# Designing a minibinder for a thiamine pyrophosphate enzyme domain

The target is a bacterial protein containing the N-terminal TPP-binding domain of thiamine pyrophosphate enzymes: MAICPHKMFTSEEIVQTFNGLGLTHVVWIPDTTLGQWDEALRAAEGLQLVQVCREGEAWALAAGLYLGGARPMVCIQCTGLFESGDALRNVAHDYQVPVFSLIGYRSYLNASSLPGDTCLKFTEPVVEAWGLDTVFIDGPDKKPLLASHYRACQEKQIPGIALMAEGAA

The starting binder has 69 residues: PTVEELAERVIELGNQYPEDLIPYAYIAEALTIADGDKQKFIQLIQLAKEKVGLEITPRLARDLEIFAQ

The site centres on a target helix running through Ala60, Gly64, Leu67 and Gly68, with Val50 on one side and Tyr95 on the other. The binder covers it mainly with helices 2 and 4. All structures and outcomes here are computed, and none has been tested experimentally. Each variant is built from and compared with the reference, the best design so far.

## Along the target helix

Q: Binder Asp63 lies against target Leu67, while Pro1 and Ile66 have no steady contact. Does Pro1Ser/Asp63Leu/Ile66Arg give the target a stronger partner?

A: Yes, a stronger one is predicted, and this becomes the reference. Leu63 packs on target Leu67, Arg66 hydrogen-bonds to the target's Tyr95 backbone, and Ser1 stays clear. Leucine plausibly suits a nonpolar neighbour better than aspartate does, though the three replacements share the credit.

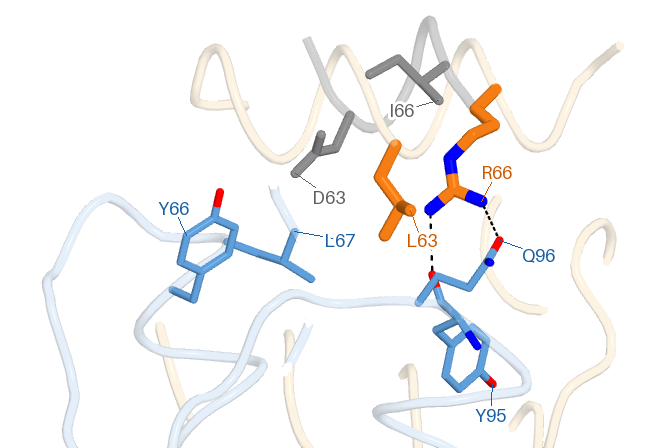
Asp63Leu and Ile66Arg near target Leu67 and Tyr95, with old side chains gray, new ones orange and target residues blue. Each close-up shows one of several predicted models, with close polar atoms joined by dashes; the text goes by what most predictions agree on, which may be fewer bonds.

Q: Binder Leu60 also rests on target Leu67. Is the Leu60Ile variant a stronger binder?

A: No, it is predicted to be equivalent. Isoleucine keeps the contact, as suits a similarly sized hydrocarbon.

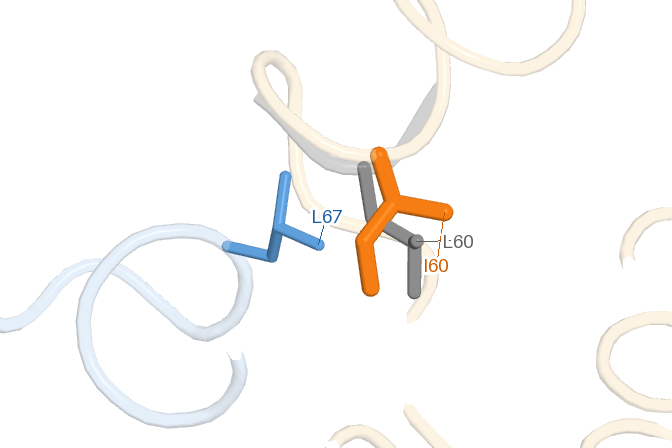
Leu60Ile beside target Leu67.

Q: Binder Tyr24 covers target Gly64, Leu65, Gly68 and Ala70. Does Tyr24Ile improve binding?

A: No, predicted binding stays about the same. Ile24 reaches only Gly64 and Leu65, so the ring's full coverage seems dispensable.

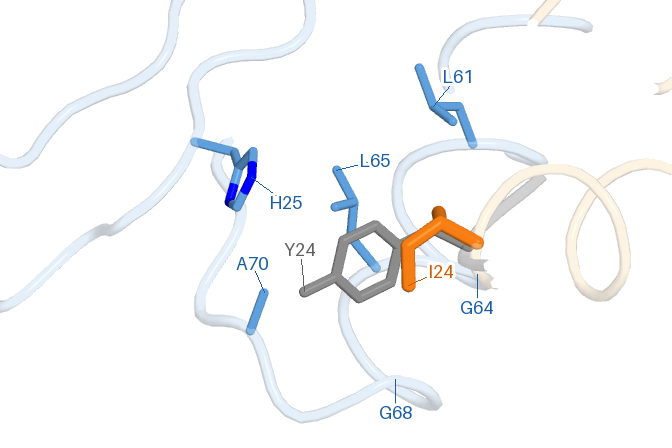
Tyr24Ile by target Gly64, Leu65, Gly68 and Ala70.

Q: Back at binder Leu60, on target Leu67, does Leu60His make a stronger partner?

A: No, a far weaker one is predicted. His60 leaves Leu67 for target Gly68, hydrogen-bonding to its backbone, and binder Thr57 loses its bond to the Leu67 backbone. The new polar contact probably cannot repay those losses.

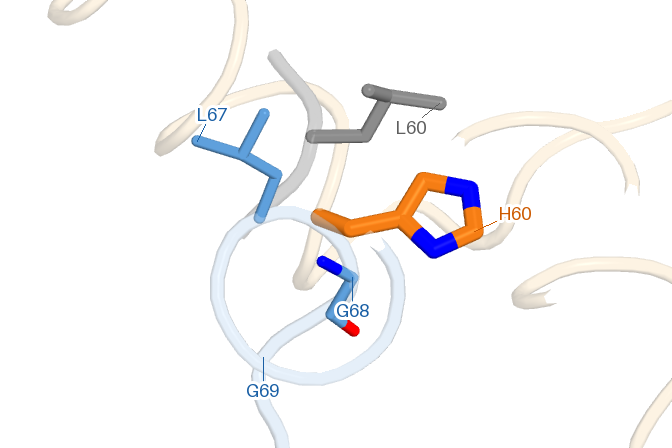
Leu60His near target Leu67 and Gly68, with the old binder laid onto the new pose.

Q: Binder Pro18 grazes target Gln48, Tyr24 covers the Gly64 patch, and Ala28 meets target Ala60. Is Pro18Tyr/Tyr24Thr/Ala28Tyr a stronger binder?

A: No, it is modelled as much weaker. Tyr18 finds no steady contact, Thr24 keeps only Gly64 and Leu65, and Tyr28 spreads over target Glu57, Ala60 and Leu61. A ring may crowd the space alanine filled, but no replacement is isolated.

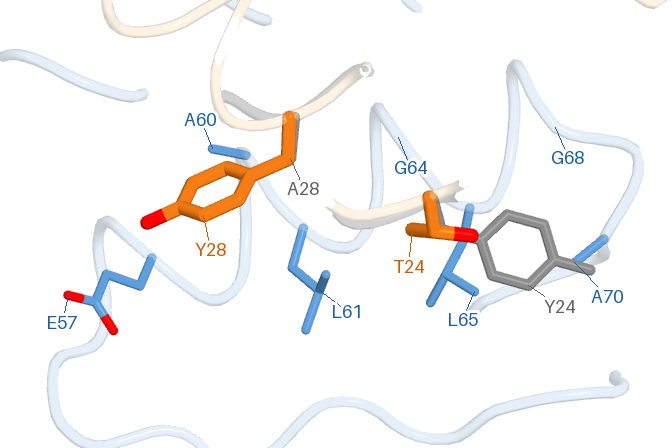
Tyr24Thr and Ala28Tyr along the target from Glu57 to Ala70.

## The flanks and the glycine patch

Q: Binder Arg66 hydrogen-bonds to the backbone of target Tyr95. Does Arg66Glu raise binding?

A: No, computed binding hardly changes, although Glu66 has no steady contact. The arginine's bond seems to add little, which points tentatively to Leu63 as the source of the earlier gain.

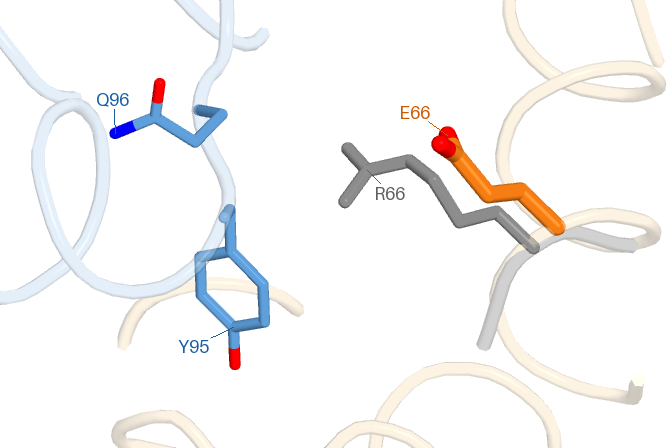
Arg66Glu near target Tyr95 and Gln96.

Q: Binder Gln16 brushes target Cys53 and Glu57. Tyr17 packs on target Val50, Val52 and Leu61 and hydrogen-bonds to Glu57, while Arg66 bonds to Tyr95. Does Gln16Arg/Tyr17Phe/Arg66Ile make a stronger partner?

A: No, an equivalent one is expected. Arg16 packs on Cys53 and forms a salt bridge with Glu57, Phe17 keeps only the valines, and Ile66 loses contact. Gains and losses may cancel, or all may be minor.

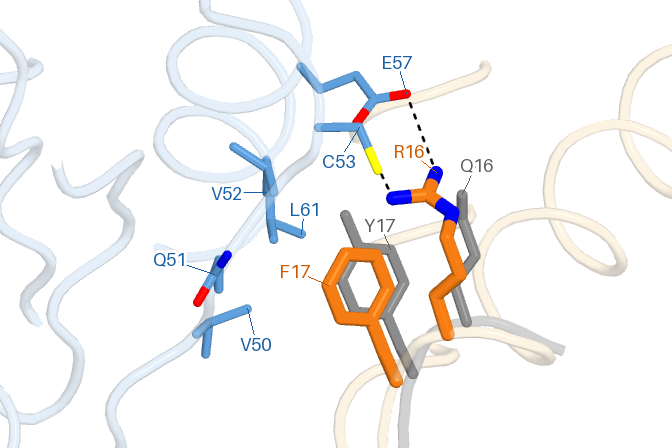
Gln16Arg and Tyr17Phe near target Val50, Val52, Cys53 and Glu57.

Q: Binder Tyr24 lies across target Gly64 and Gly68, which have no side chains. Is Tyr24Trp a stronger binder?

A: No, it is predicted to be far weaker. Trp24 loses target Ala70 but adds His25 and a hydrogen bond to the Gly68 backbone. The contacts do not explain the drop, though the larger ring may fit poorly.

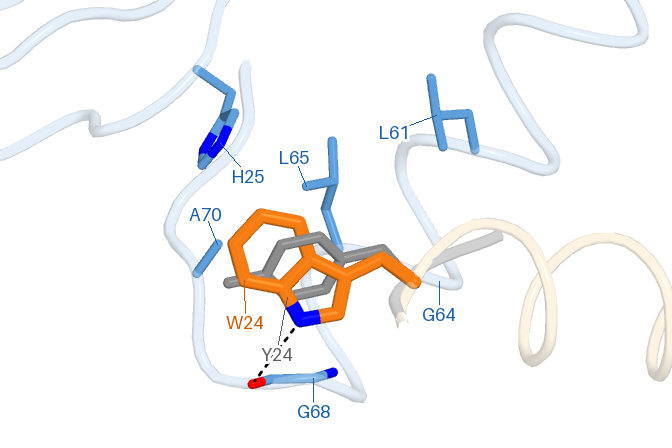
Tyr24Trp among target His25, Gly64, Leu65 and Gly68.

Q: Binder Tyr17 sits by target Val50 and Glu57, Tyr24 on the glycines, and Leu60 on Leu67. Does Tyr17Phe/Tyr24Leu/Leu60Glu improve binding?

A: No, predicted binding falls sharply. Phe17 touches only target Leu61, Leu24 only Leu65 and Gly68, and Glu60 brings a charge against Leu67. Either thinner packing or that charge could be responsible.

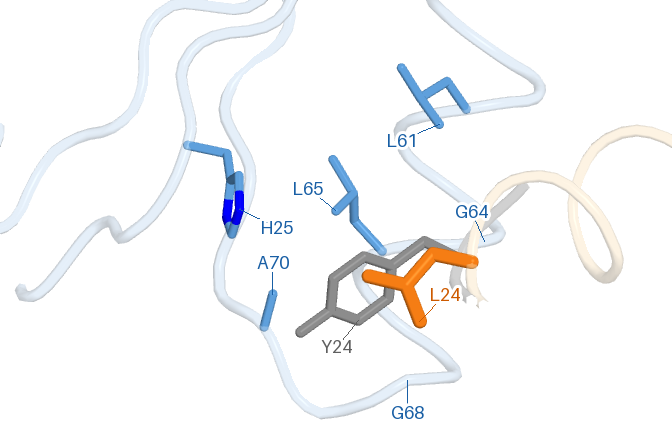
Tyr24Leu by target Gly64, Leu65 and Gly68.

## Around target Tyr95 and Leu67

Q: Binder Phe67 packs on target Tyr95. Does Phe67Val make a stronger partner?

A: No, the prediction is for an equivalent one. Val67 scarcely reaches Tyr95, but binder Phe41 now packs there and may compensate.

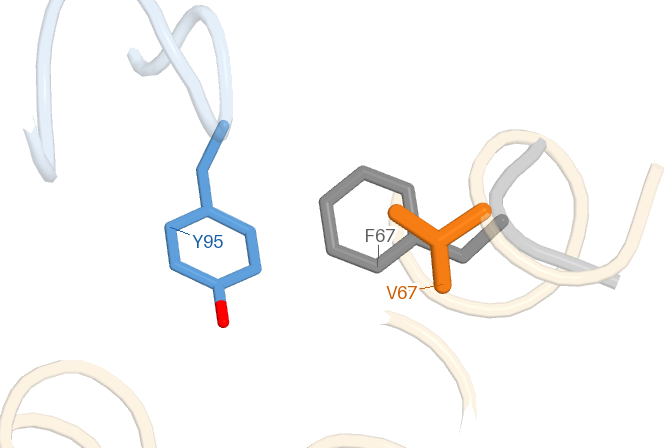
Phe67Val beside target Tyr95.

Q: With binder Leu60 resting on target Leu67, is Leu60Tyr a stronger binder?

A: No, it is modelled as weaker. Tyr60 only grazes Leu67, suggesting that a rigid ring cannot settle where leucine does.

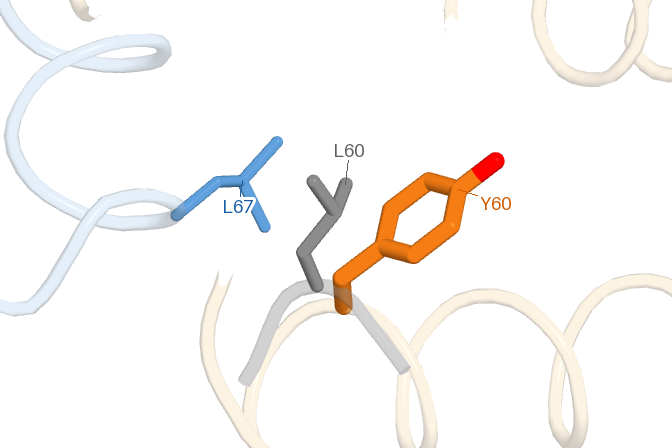
Leu60Tyr beside target Leu67.

Q: Binder Gln16 brushes target Cys53 and Glu57, Ile27 packs on Gly64 and Leu67, and Leu31 on Ala63 and Tyr95. Does Gln16Leu/Ile27His/Leu31Phe raise binding?

A: No, it is predicted to bind far worse. Leu16 makes no steady contact, His27 loses Leu67, and Phe31 adds target Leu67 and Val97. A polar ring at 27 or extra bulk at 31 may disturb the nonpolar centre, but their effects cannot be separated.

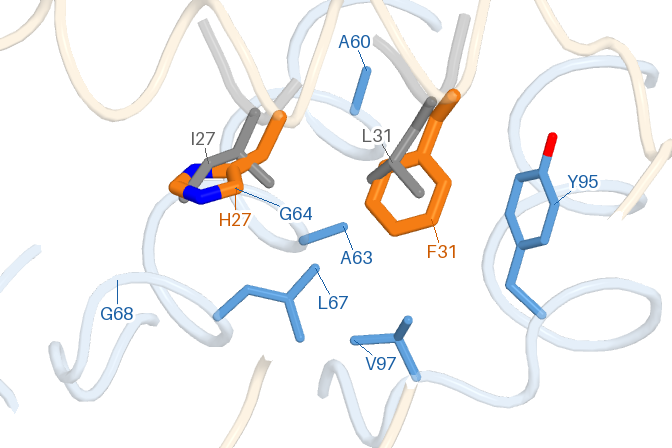
Ile27His and Leu31Phe near target Gly64, Leu67, Tyr95 and Val97.

Q: Binder Gln43, in helix 3, has no steady target contact. Does Gln43Glu make a stronger partner?

A: No, an equivalent one is predicted. Glu43 also stays clear, so its charge probably matters little.

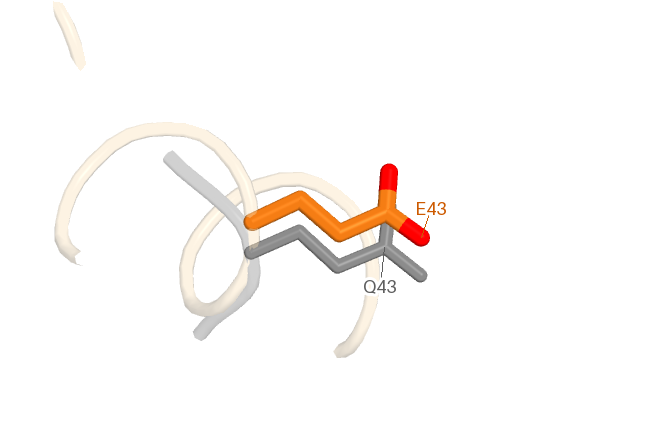
Gln43Glu, with no target residue close enough to draw.

Q: Binder Asp20 grazes target Gln48, Tyr24 covers the glycines, and Leu31 packs on Ala63 and Tyr95. Is Asp20Gln/Tyr24Asn/Leu31Asp a stronger binder?

A: No, it is computed to be much weaker. Gln20 loses contact, Asn24 hydrogen-bonds to the Gly64 backbone but covers less surface, and Asp31 gives up Ala63 and a backbone bond to Tyr95. Together, polar groups at 24 and 31 probably suit this nonpolar face badly.

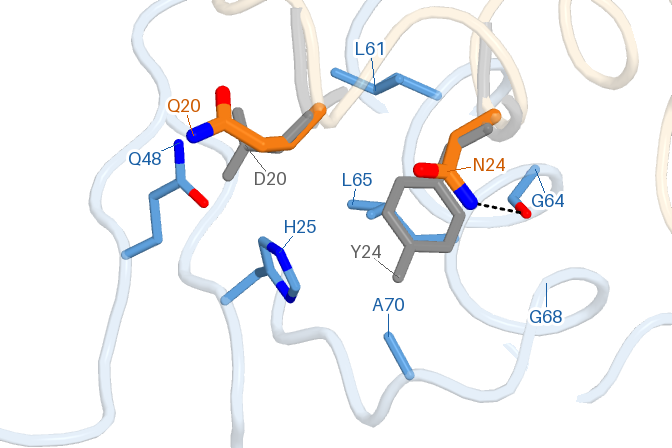
Asp20Gln and Tyr24Asn near target Gln48, Gly64 and Leu65.

## The central patch and binder helix 1

Q: Binder Tyr17 touches target Val50, Val52, Glu57 and Leu61. Does Tyr17Met improve binding?

A: No, predicted binding stays about level, even though Met17 holds no steady contact. This flank apparently contributes less than its contacts suggest.

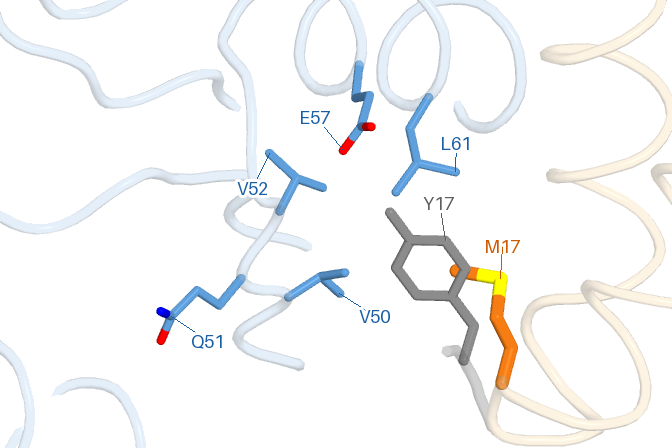
Tyr17Met near target Val50, Val52, Glu57 and Leu61.

Q: Does Leu60Met, replacing the binder leucine on target Leu67, make a stronger partner?

A: No, an equivalent one is expected. Met60 keeps the packing, consistent with a preference for nonpolar side chains without rings.

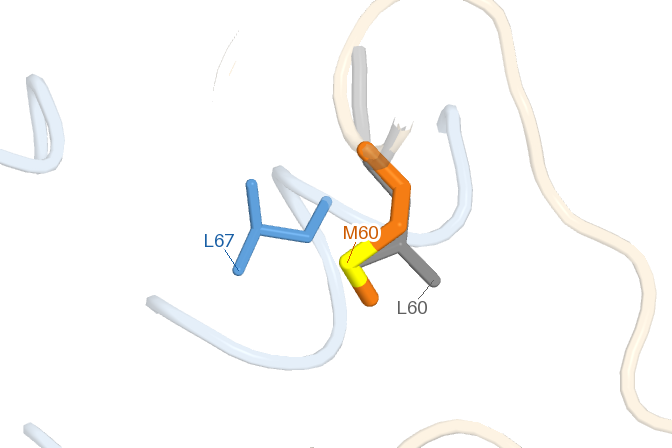
Leu60Met beside target Leu67.

Q: Binder Tyr24 spans target Gly64, Leu65, Gly68 and Ala70. Is Tyr24Leu, on its own, a stronger binder?

A: No, it is predicted to be far weaker, enough to account for the earlier drop with Tyr17Phe/Tyr24Leu/Leu60Glu. Leu24 misses Ala70 and also Gly64, which isoleucine kept. Shape seems to matter, although tryptophan shows that touching Gly64 is not sufficient.

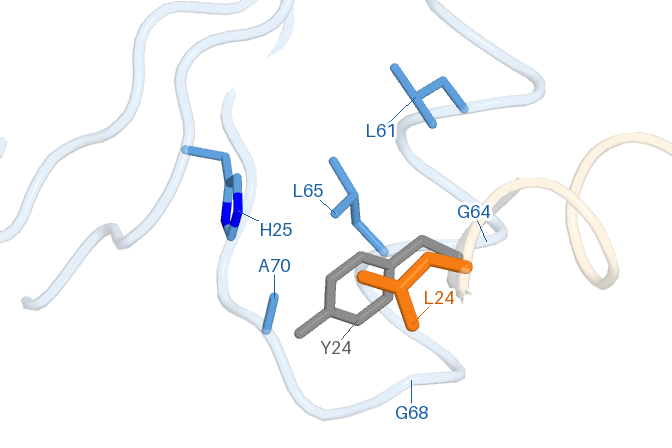
Tyr24Leu near target Gly64, Leu65, Gly68 and Ala70.

Q: Binder Gln16 only brushes target Cys53 and Glu57. Does Gln16Gly raise binding?

A: No, modelled binding is much the same. Gly16 has no steady contact, so that light touch was probably worth little.

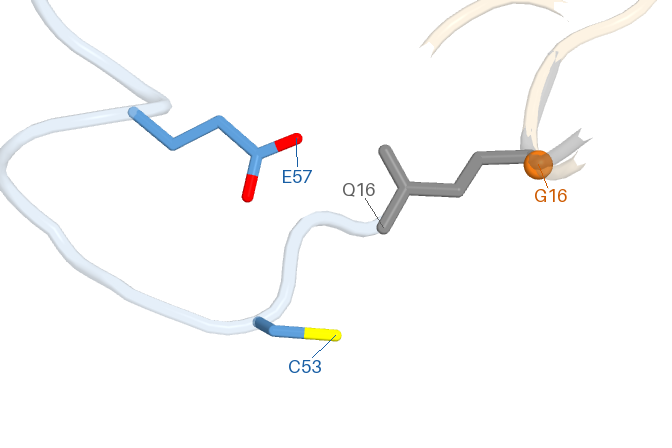
Gln16Gly near target Cys53 and Glu57.

Q: Binder Leu6, in helix 1, has no steady target contact. Does Leu6Glu make a stronger partner?

A: Yes, a far stronger one is predicted, and it becomes the reference. Glu6 stays clear too, while binder Asp20 gains a hydrogen bond to target Gln48. That hardly explains so large a gain, which may come indirectly from how the binder folds or sits.

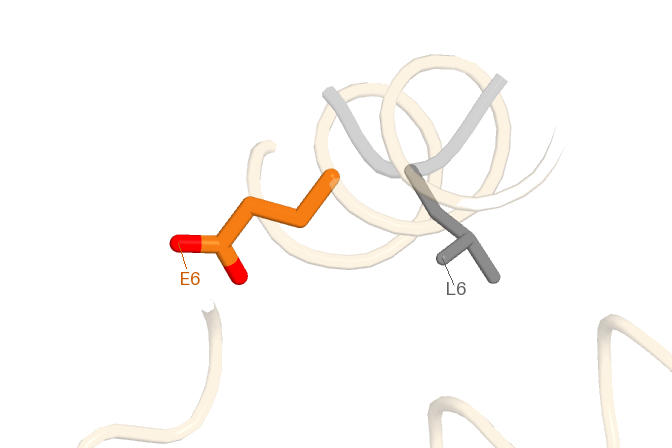
Leu6Glu, with the old binder laid onto the new pose and no target residue close enough to draw.

## What the target wants

The best design carries Pro1Ser/Leu6Glu/Asp63Leu/Ile66Arg and is predicted to bind far better than the start: STVEEEAERVIELGNQYPEDLIPYAYIAEALTIADGDKQKFIQLIQLAKEKVGLEITPRLARLLERFAQ

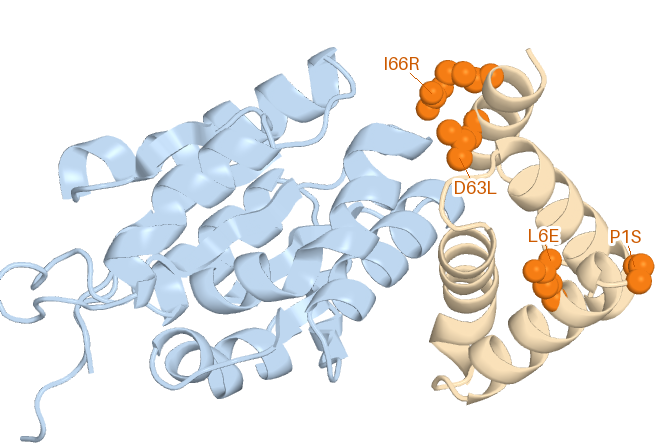
The final complex, with the target pale blue, the binder pale orange and side chains that differ from the start as orange spheres.

The predictions favor close nonpolar packing around target Gly64, Leu67 and Gly68. Binder position 60 takes leucine, isoleucine or methionine, and position 24 takes tyrosine or isoleucine. Leu63, Ile27, Ala28 and Leu31 are worth keeping, although they were changed only in combinations. Glu6 is favored despite lying outside the interface, while positions 16, 17, 43, 66 and 67 tolerate the replacements tried singly.

The predictions disfavor histidine or tyrosine at 60, leucine or tryptophan at 24, and combinations that put polar or bulkier side chains into the centre of helix 2. On this surface, a new hydrogen bond appears to be no substitute for a snug fit.